User: The target is the Brassica protein BnaA02g06230D.

Target sequence: MNNLITFMLITVMCFSSKRTSGCNLVEFQNQLEPPRSVKVNCTSNKKETISVQEIKFNGKYNFPVRERGSGDRIVWHCYLRDGNHFIDIWRAYRGASRKRCNQIRAYIVKSDAVRLVRNNEPTKQSFVWMLAQLSSIRN

Starting antibody Fv, numbered sequentially along each chain: VH: QVQLVQSGAEVKKPGASVKVSCKASGYTFTGYRMHWVRQAPGQGLEWMGRINGKVGVTKYAPRLQDRVTMTRDTSTSTVYMELSSLRSEDTAVYYCARLDDDDRSYWGQGTTVTVSS VL: DVVMTQSPLSLPVTLGQPASISCKSSQSLLDDDGDNELNWFQQRPGQSPRRLIYWGDNRSSGVPDRFSGSGSGTDFTLKISRVEAEDVGVYYCMQDLHVPFTFGQGTRLEIK

Predicted complex (target, then binder):
Amino acid sequence: MNNLITFMLITVMCFSSKRTSGCNLVEFQNQLEPPRSVKVNCTSNKKETISVQEIKFNGKYNFPVRERGSGDRIVWHCYLRDGNHFIDIWRAYRGASRKRCNQIRAYIVKSDAVRLVRNNEPTKQSFVWMLAQLSSIRN
Amino acid sequence: QVQLVQSGAEVKKPGASVKVSCKASGYTFTGYRMHWVRQAPGQGLEWMGRINGKVGVTKYAPRLQDRVTMTRDTSTSTVYMELSSLRSEDTAVYYCARLDDDDRSYWGQGTTVTVSS
Amino acid sequence: DVVMTQSPLSLPVTLGQPASISCKSSQSLLDDDGDNELNWFQQRPGQSPRRLIYWGDNRSSGVPDRFSGSGSGTDFTLKISRVEAEDVGVYYCMQDLHVPFTFGQGTRLEIK
């Protein structure tokens, strides 16, 4: 009896929260083969940060993005690392001039490239792994 | 506040190379890309390329790609642009610029490079 | 290369009057997210350039509200609602969607 009431209340709260708060997301899904972790960190033009996250094979990581509207558009820059290889997703999320909802940007991380799926539709955007070179103070 | 301070004016002969420095301060150097833009006397602006401050990856304008090299030093927050096989047409003011914050731009004071025989 | 064509190239304006500068690109500047990768820069005499407008119509921080950008795709306009003496200089549009990034020829604004 009490478990059914608790279940119904939790379900209602989750549904209401999704309608009011979870409008926009950036997501990374780790599909690297052979199986291994990938690291991601992100920064915004509004000084928000996502510290380094380690995403295990078949795992995912996402974070919400709050649209700020015209004159205050949010932009997220994300950096992915797989050992000595990296991808720099310079504009992982770019806010609109109007506040919007339902923008979901999923970056599918594979060994050949990372590909953007936007609102559950594949896009032509892909990002090729590059070899990180040591920054140099060379004589 | 963000500052970009460039090295001083250079006079070079045709066929030589020039290396211009741009020291950045007032921001996290590795969080941004740096662009190079030049301006010949009495002329407009020409984009030369950019370098990523964190990882050093470059993108060059195709017509300069064989002669330009950009590097950076994260320990001194400095970018460098080297242009080789100089010609009189390379006489210009050379600017470093931070353009990628999707708001303000920040520009160095400019470095005059004169190529004359 | 994307060709950026400005008009007029010379723009004498009476103080307090409006000014308008056109920039046309040879290719669309709409990116995959529907944003225009078009910037406007001002270069005052003897100074480095500064950005006035990004993404076609977004005013950079610290730029007076008499400056506005409009347009989309290939056709863009910079407007100054009331020209002031400090507005003298050369104005450049620039696209940053297609490498190499390219500037217009410049429009020289002068007070007549």

All structures and binding outcomes here are predictions from a modeled interface, not measurements.

What happens with heavy-chain Arg33Phe, Asp100Ala and Asp101Ser plus light-chain Asp35Glu?

Advisor: Heavy-chain Arg33 in CDR-H1 rests against target Trp90. In CDR-H3, Asp100 grazes that tryptophan and Asp101 has no steady contact. Light-chain Asp35 in CDR-L1 forms salt bridges with target Arg73 and Arg94. Predicted binding is much weaker. No reliable pose emerges, and no single edit can be blamed.

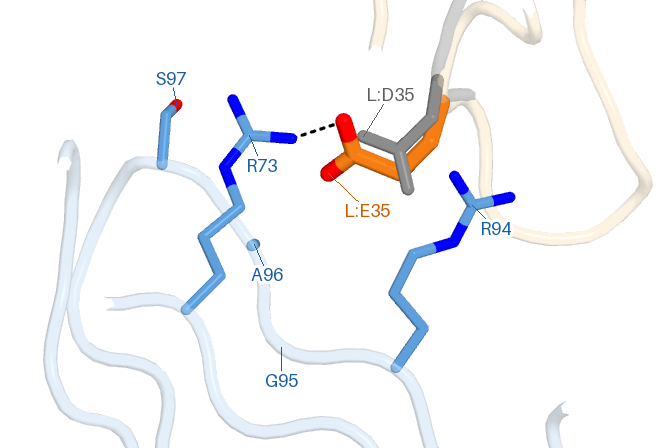
Light-chain Asp35Glu is shown near target Arg73 and Arg94, with the old side chain gray, the new one orange and target residues blue. In every panel, a dashed line is a polar contact in that particular model; the description keeps to bonds found in a majority of the models.

User: What about heavy-chain Asn52Arg, Lys54Gln and Val57Tyr with light-chain Asp32Leu?

Advisor: In CDR-H2, Asn52 hydrogen-bonds to target Asp88, Lys54 touches target Tyr79, and Val57 meets target Phe86 and Met130. Light-chain Asp32 in CDR-L1 touches target Gln125. Predicted binding is essentially unchanged, so the baseline stays. Heavy-chain Arg52 gains a salt bridge to Asp88 and Gln54 a hydrogen bond to Tyr79, but the pose shifts and light-chain Asp35 loses target Arg94. Gains and losses may cancel.

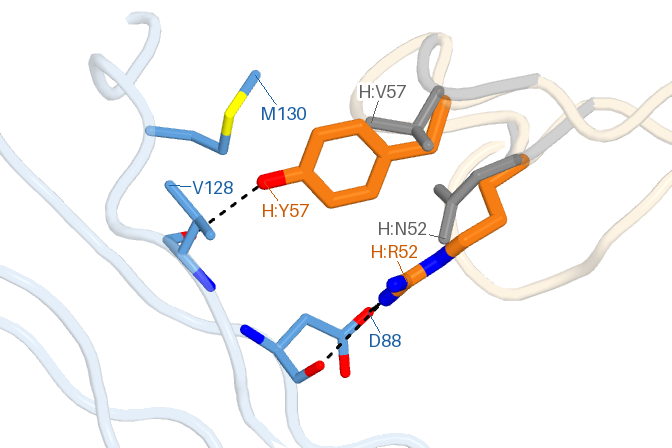
Heavy-chain Val57Tyr and Asn52Arg appear near target Asp88 and Met130, with the old binder laid onto the new pose.

User: And heavy-chain Arg33Leu alone?

Advisor: Arg33 lies against target Trp90. The edit is predicted to weaken binding. The model cannot place this design confidently, but leucine may lack the reach and charge that suit arginine to an aromatic ring.

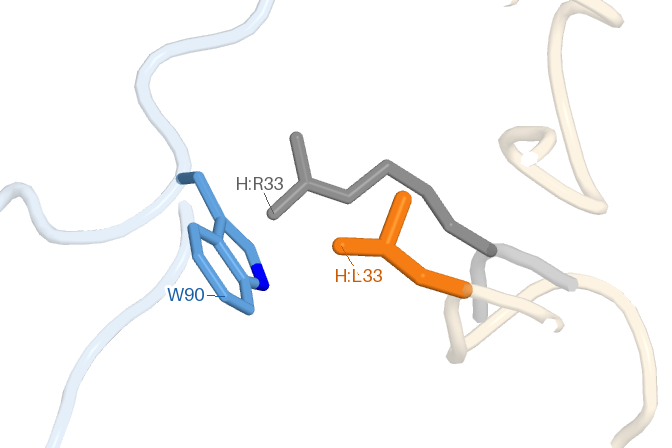
Heavy-chain Arg33Leu is shown beside target Trp90.

User: How do light-chain Asp32Thr and Asp35Asn fare?

Advisor: Asp32 contacts target Gln125, while Asp35 pairs with target Arg73 and Arg94. Together the edits are expected to reduce affinity. There is no dependable pose, though removing negative charge beside arginines is a plausible cause.

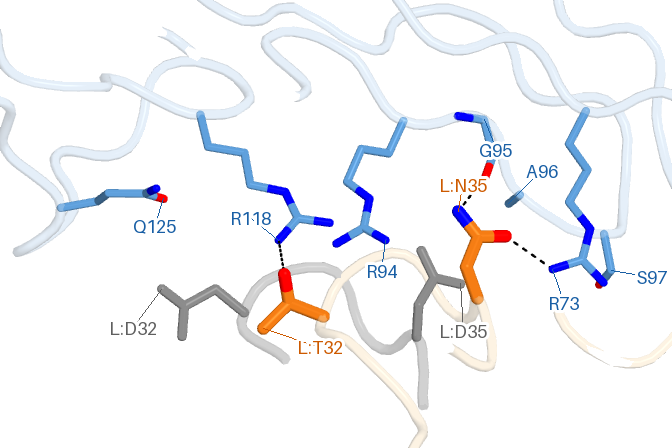
Light-chain Asp35Asn and Asp32Thr appear with target Arg73, Arg94 and Gln125.

User: What about heavy-chain Gly31Asn, Tyr32His and Lys54Arg with light-chain Asp96Ser?

Advisor: Lys54 touches target Tyr79, while the CDR-H1 pair and Asp96 in CDR-L3 have no steady contacts. Predicted binding is much stronger, and this becomes the baseline. In a shifted pose, heavy-chain Asn31 hydrogen-bonds to target Asn41, and His32 brushes target Thr43 and Ile89. Heavy-chain Arg54 stays on Tyr79 despite nearby target Arg81, and heavy-chain Arg33 trades target Trp90 for Ile89. Light-chain Ser96 makes no steady contact. The new hydrogen bonding may help, but this design isolates no edit.

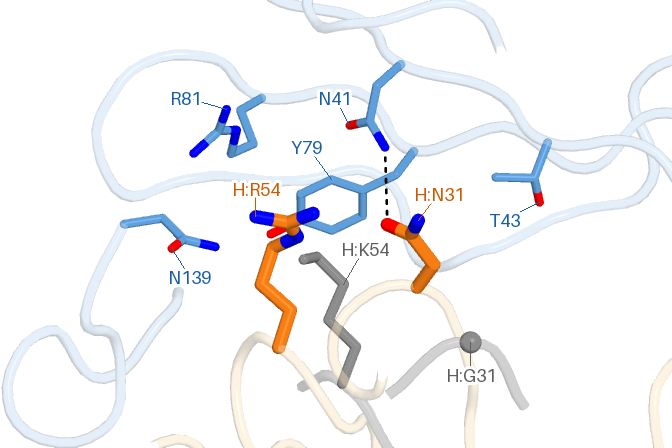
Heavy-chain Lys54Arg and Gly31Asn are shown with target Asn41, Tyr79 and Arg81.

User: What do heavy-chain Arg33Gln, Arg54Lys, Asp101Glu and Asp102Gly do?

Advisor: Arg33 now engages target Asp88 and Ile89, and Arg54 touches target Tyr79. Asp101 pairs with target Arg91, while Asp102 contacts target Asn45, Val75 and His77. Predicted binding is greatly reduced. Lys54 and Glu101 keep their partners, but Gln33 moves to target Trp90 and Gly102 only skims the surface. Losing the salt bridge to Asp88 and the hydrogen bond to His77 probably contributes.

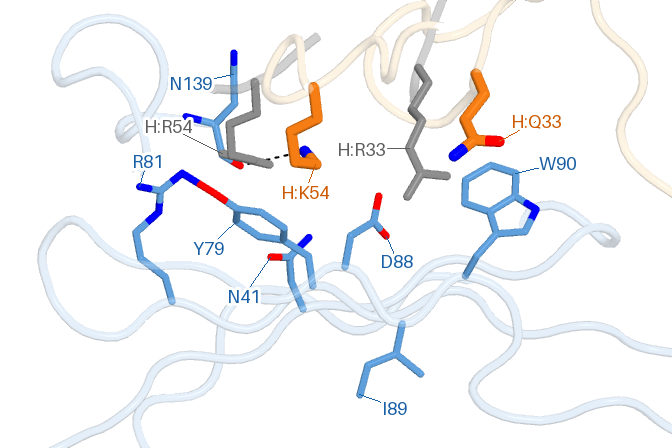
Heavy-chain Arg54Lys and Arg33Gln appear near target Tyr79, Asp88 and Trp90.

User: And heavy-chain Asp101His?

Advisor: Asp101 forms a salt bridge with target Arg91. The edit is predicted to be strongly deleterious. No trustworthy pose results, but histidine lacks the negative charge that likely suits this site.

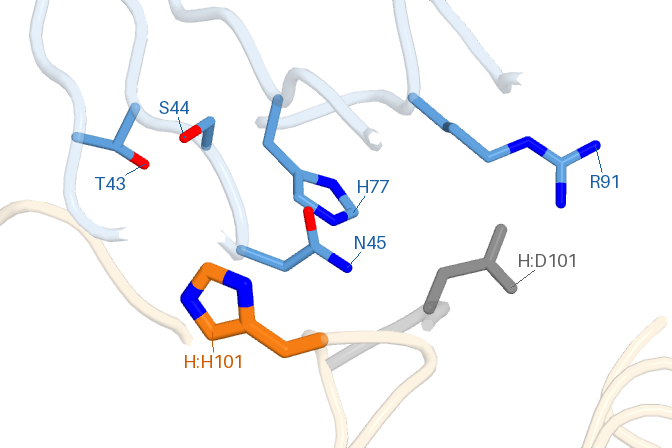
Heavy-chain Asp101His is laid onto the earlier design's pose, near target His77 and Arg91.

User: How about heavy-chain Asn31Ala with Arg54Lys?

Advisor: Asn31 hydrogen-bonds to target Asn41, and Arg54 leans on target Tyr79. The pair is expected to reduce affinity sharply. Lys54 retains Tyr79, but Ala31 merely grazes target Ile89, and some packing elsewhere is lost. Alanine's inability to form the side-chain hydrogen bond may matter, although either edit could contribute.

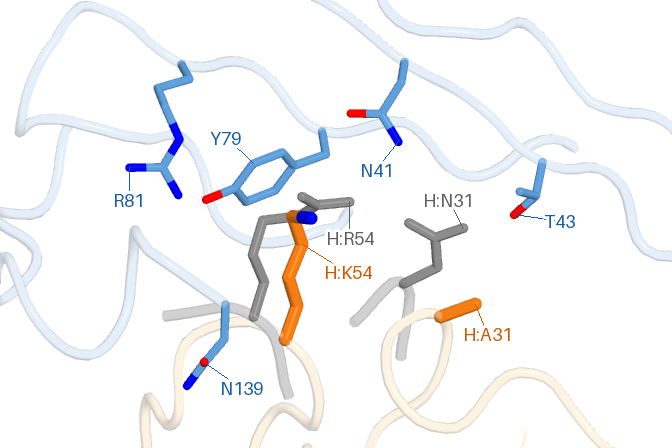
Heavy-chain Arg54Lys and Asn31Ala are shown with target Asn41 and Tyr79.

User: What about heavy-chain Arg33Leu with light-chain Asp33Leu?

Advisor: Heavy-chain Arg33 bonds to target Asp88 and the Ile89 backbone. Light-chain Asp33 in CDR-L1 pairs with target Arg105 and Arg118. Predicted binding is far weaker. The pose is uncertain, but leucine cannot form salt bridges at either site, which may explain the loss.

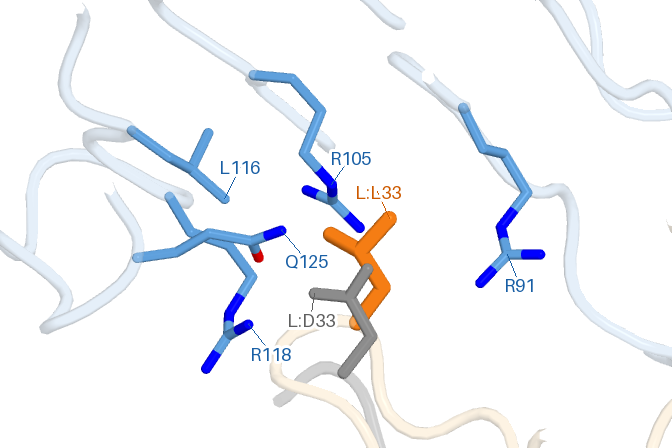
Light-chain Asp33Leu appears near target Arg105 and Arg118.

User: What if heavy-chain Asn31Ala, Arg33Gln, Arg54Lys and Asp101Glu are combined?

Advisor: The old residues contact target Asn41, Asp88, Tyr79 and Arg91, respectively. The combination is predicted to weaken binding greatly. Without a reliable pose, contacts cannot show why, though each edit has already appeared in an unfavorable design.

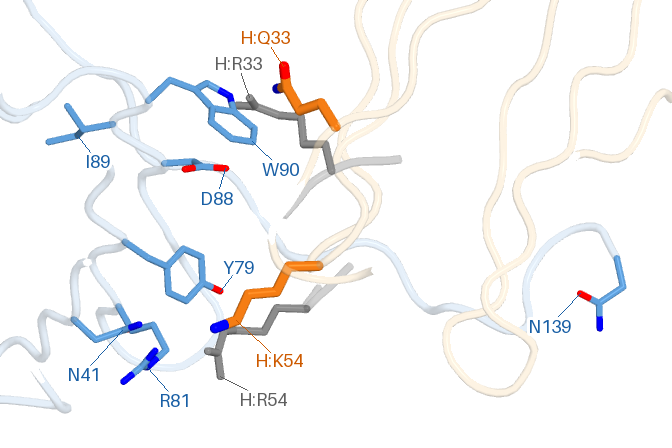
Heavy-chain Arg54Lys and Arg33Gln are drawn with target Tyr79, Asp88 and Ile89.

User: And heavy-chain Asp101Glu with Arg104Tyr?

Advisor: Asp101 pairs with target Arg91. Arg104, also in CDR-H3, hydrogen-bonds to the backbone of target Ser44 and touches Asn45. Predicted binding is reduced. Glu101 only brushes target Asn45 and His77, and Tyr104 has no steady partner. Glutamate keeps the Arg91 bridge in an earlier design, so its loss here may depend on the accompanying edits.

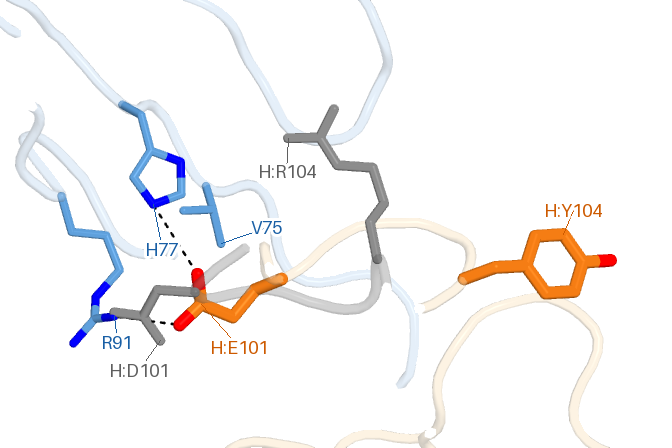
Heavy-chain Asp101Glu and Arg104Tyr appear near target His77 and Arg91, with the old binder laid onto the new pose.

User: What does heavy-chain Asn31Ser do?

Advisor: Asn31 hydrogen-bonds to target Asn41. The edit is expected to reduce affinity. The pose shifts, Ser31 grazes target His77 and Trp90, and heavy-chain Arg33 leaves target Asp88 and Ile89 for Trp90. Serine is polar but may be too short to reach Asn41.

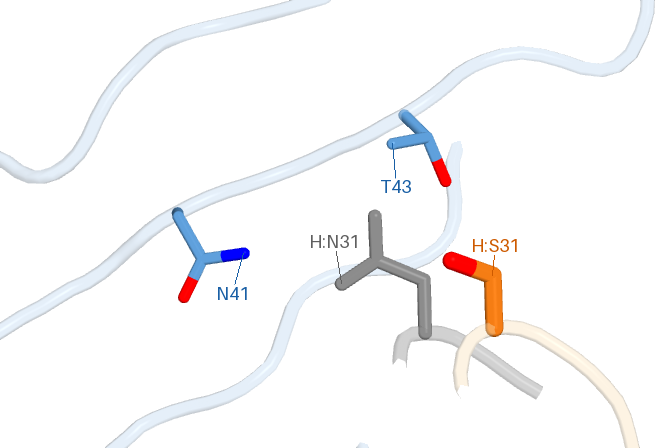
Heavy-chain Asn31Ser is shown with target Asn41 and Thr43.

User: How about heavy-chain Arg104Phe?

Advisor: Arg104 contacts target Ser44 and Asn45. The edit is predicted to be deleterious. Phe104 finds no steady contact, and heavy-chain Asn31 and Asp102 lose their hydrogen bonds to target Asn41 and His77, as also happens in the tyrosine design. Arginine's backbone bond may steady these other contacts in a way neither ring can.

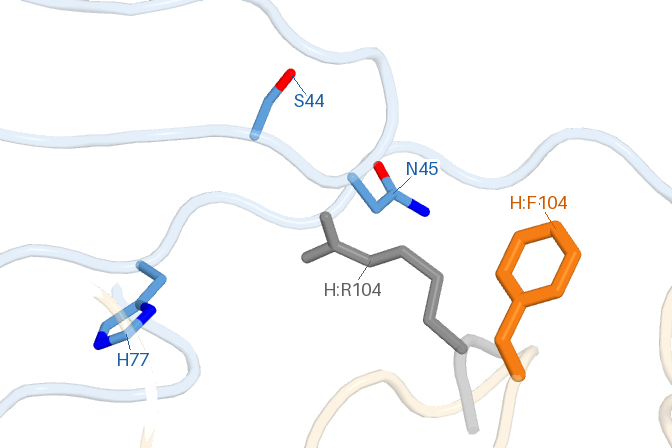
Heavy-chain Arg104Phe appears beside target Ser44, Asn45 and His77.

User: And light-chain Asp32Pro?

Advisor: Asp32 sits against target Gln125. The edit is predicted to strengthen binding and joins the baseline. Pro32 keeps that contact, while heavy-chain Arg33 loses its packing against target Ile89, so contacts do not explain the gain. Proline may stiffen CDR-L1 in a useful shape.

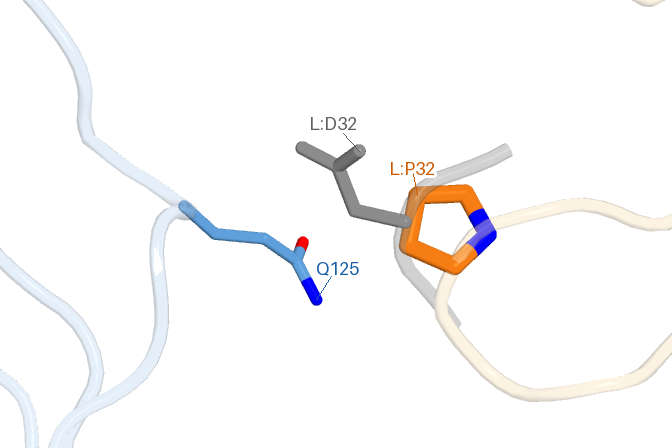
Light-chain Asp32Pro is shown beside target Gln125.

User: What about heavy-chain Asn52Asp with Val55Glu?

Advisor: Asn52 hydrogen-bonds to target Asp88. Val55 in CDR-H2 touches target Tyr79 and Phe86 and shares a backbone hydrogen bond with Gln133. The pair is expected to enhance affinity, and both edits carry forward. Glu55 keeps those partners, adds hydrogen bonding to Tyr79 and Gln133, and lies against target Ala132. Asp52 meets target Trp90 but sits near the like-charged Asp88. Glutamate's contacts may outweigh that repulsion and the lost bridge between light-chain Asp33 and target Arg105, though neither edit is tested alone.

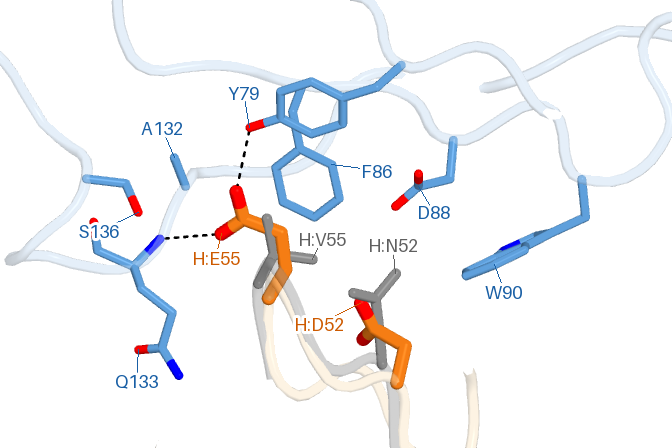
Heavy-chain Val55Glu and Asn52Asp appear with target Tyr79, Asp88, Trp90 and Gln133.

User: How do heavy-chain Glu55Thr and light-chain Asn58Asp fare?

Advisor: Glu55 engages target Tyr79, Phe86, Ala132 and Gln133, while Asn58 in CDR-L2 grazes target Arg73. Predicted binding is much weaker. Asp58 gains a salt bridge to Arg73, but Thr55 keeps only Phe86. The new bridge probably cannot repay what the shorter threonine gives up.

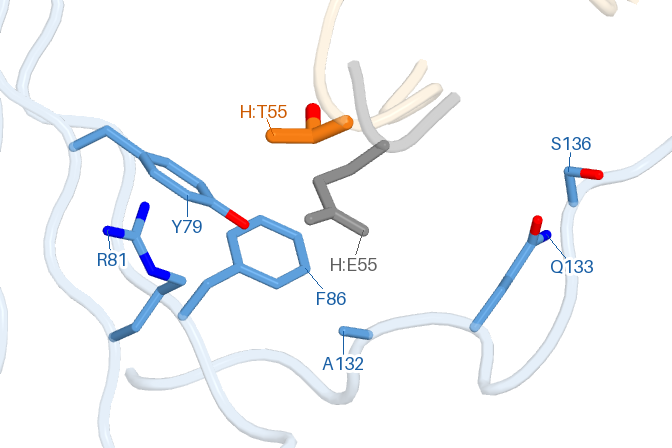
Heavy-chain Glu55Thr is shown with target Tyr79, Phe86, Ala132 and Gln133.

User: Which design is best overall?

Advisor: It carries heavy-chain Gly31Asn, Tyr32His, Asn52Asp, Lys54Arg and Val55Glu with light-chain Asp32Pro and Asp96Ser. Its predicted binding is much stronger than the starting design's, and its interface is confidently modeled.

Final sequence: VH: QVQLVQSGAEVKKPGASVKVSCKASGYTFTNHRMHWVRQAPGQGLEWMGRIDGREGVTKYAPRLQDRVTMTRDTSTSTVYMELSSLRSEDTAVYYCARLDDDDRSYWGQGTTVTVSS VL: DVVMTQSPLSLPVTLGQPASISCKSSQSLLDPDGDNELNWFQQRPGQSPRRLIYWGDNRSSGVPDRFSGSGSGTDFTLKISRVEAEDVGVYYCMQSLHVPFTFGQGTRLEIK

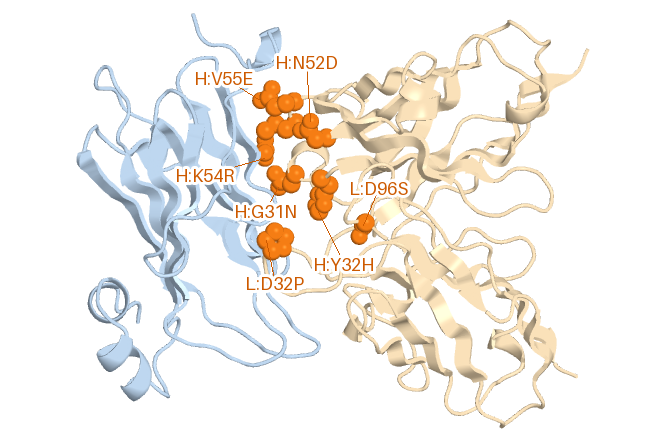
The whole final complex shows the target in pale blue and the binder in pale orange, with side chains that differ from the start as orange spheres.

User: What does this target want from a binder?

Advisor: The predictions favor acidic side chains facing target Arg73, Arg91, Arg94 and Arg118, supplied by light-chain Asp31, Asp33, Asp35 and Glu37 and heavy-chain Asp101. Light-chain Trp55 adds an aromatic surface against target Arg73, Val75 and Arg94, and proline is favored at light-chain position 32.

On the heavy chain, they favor long polar residues that can also pack: Arg33 against target Trp90, Arg54 against target Tyr79, and Glu55 reaching target Tyr79 and Gln133. Hydrophobic heavy-chain Val57 covers target Phe86 and Met130. Single edits also support keeping heavy-chain Asn31 and Arg104, although neither is among the final design's main contacts.

The predictions argue against neutralizing the salt-bridging acids, shortening heavy-chain residues 31, 33 or 55, or placing an aromatic ring at heavy-chain position 104. A new salt bridge need not improve predicted binding when existing contacts are lost alongside it.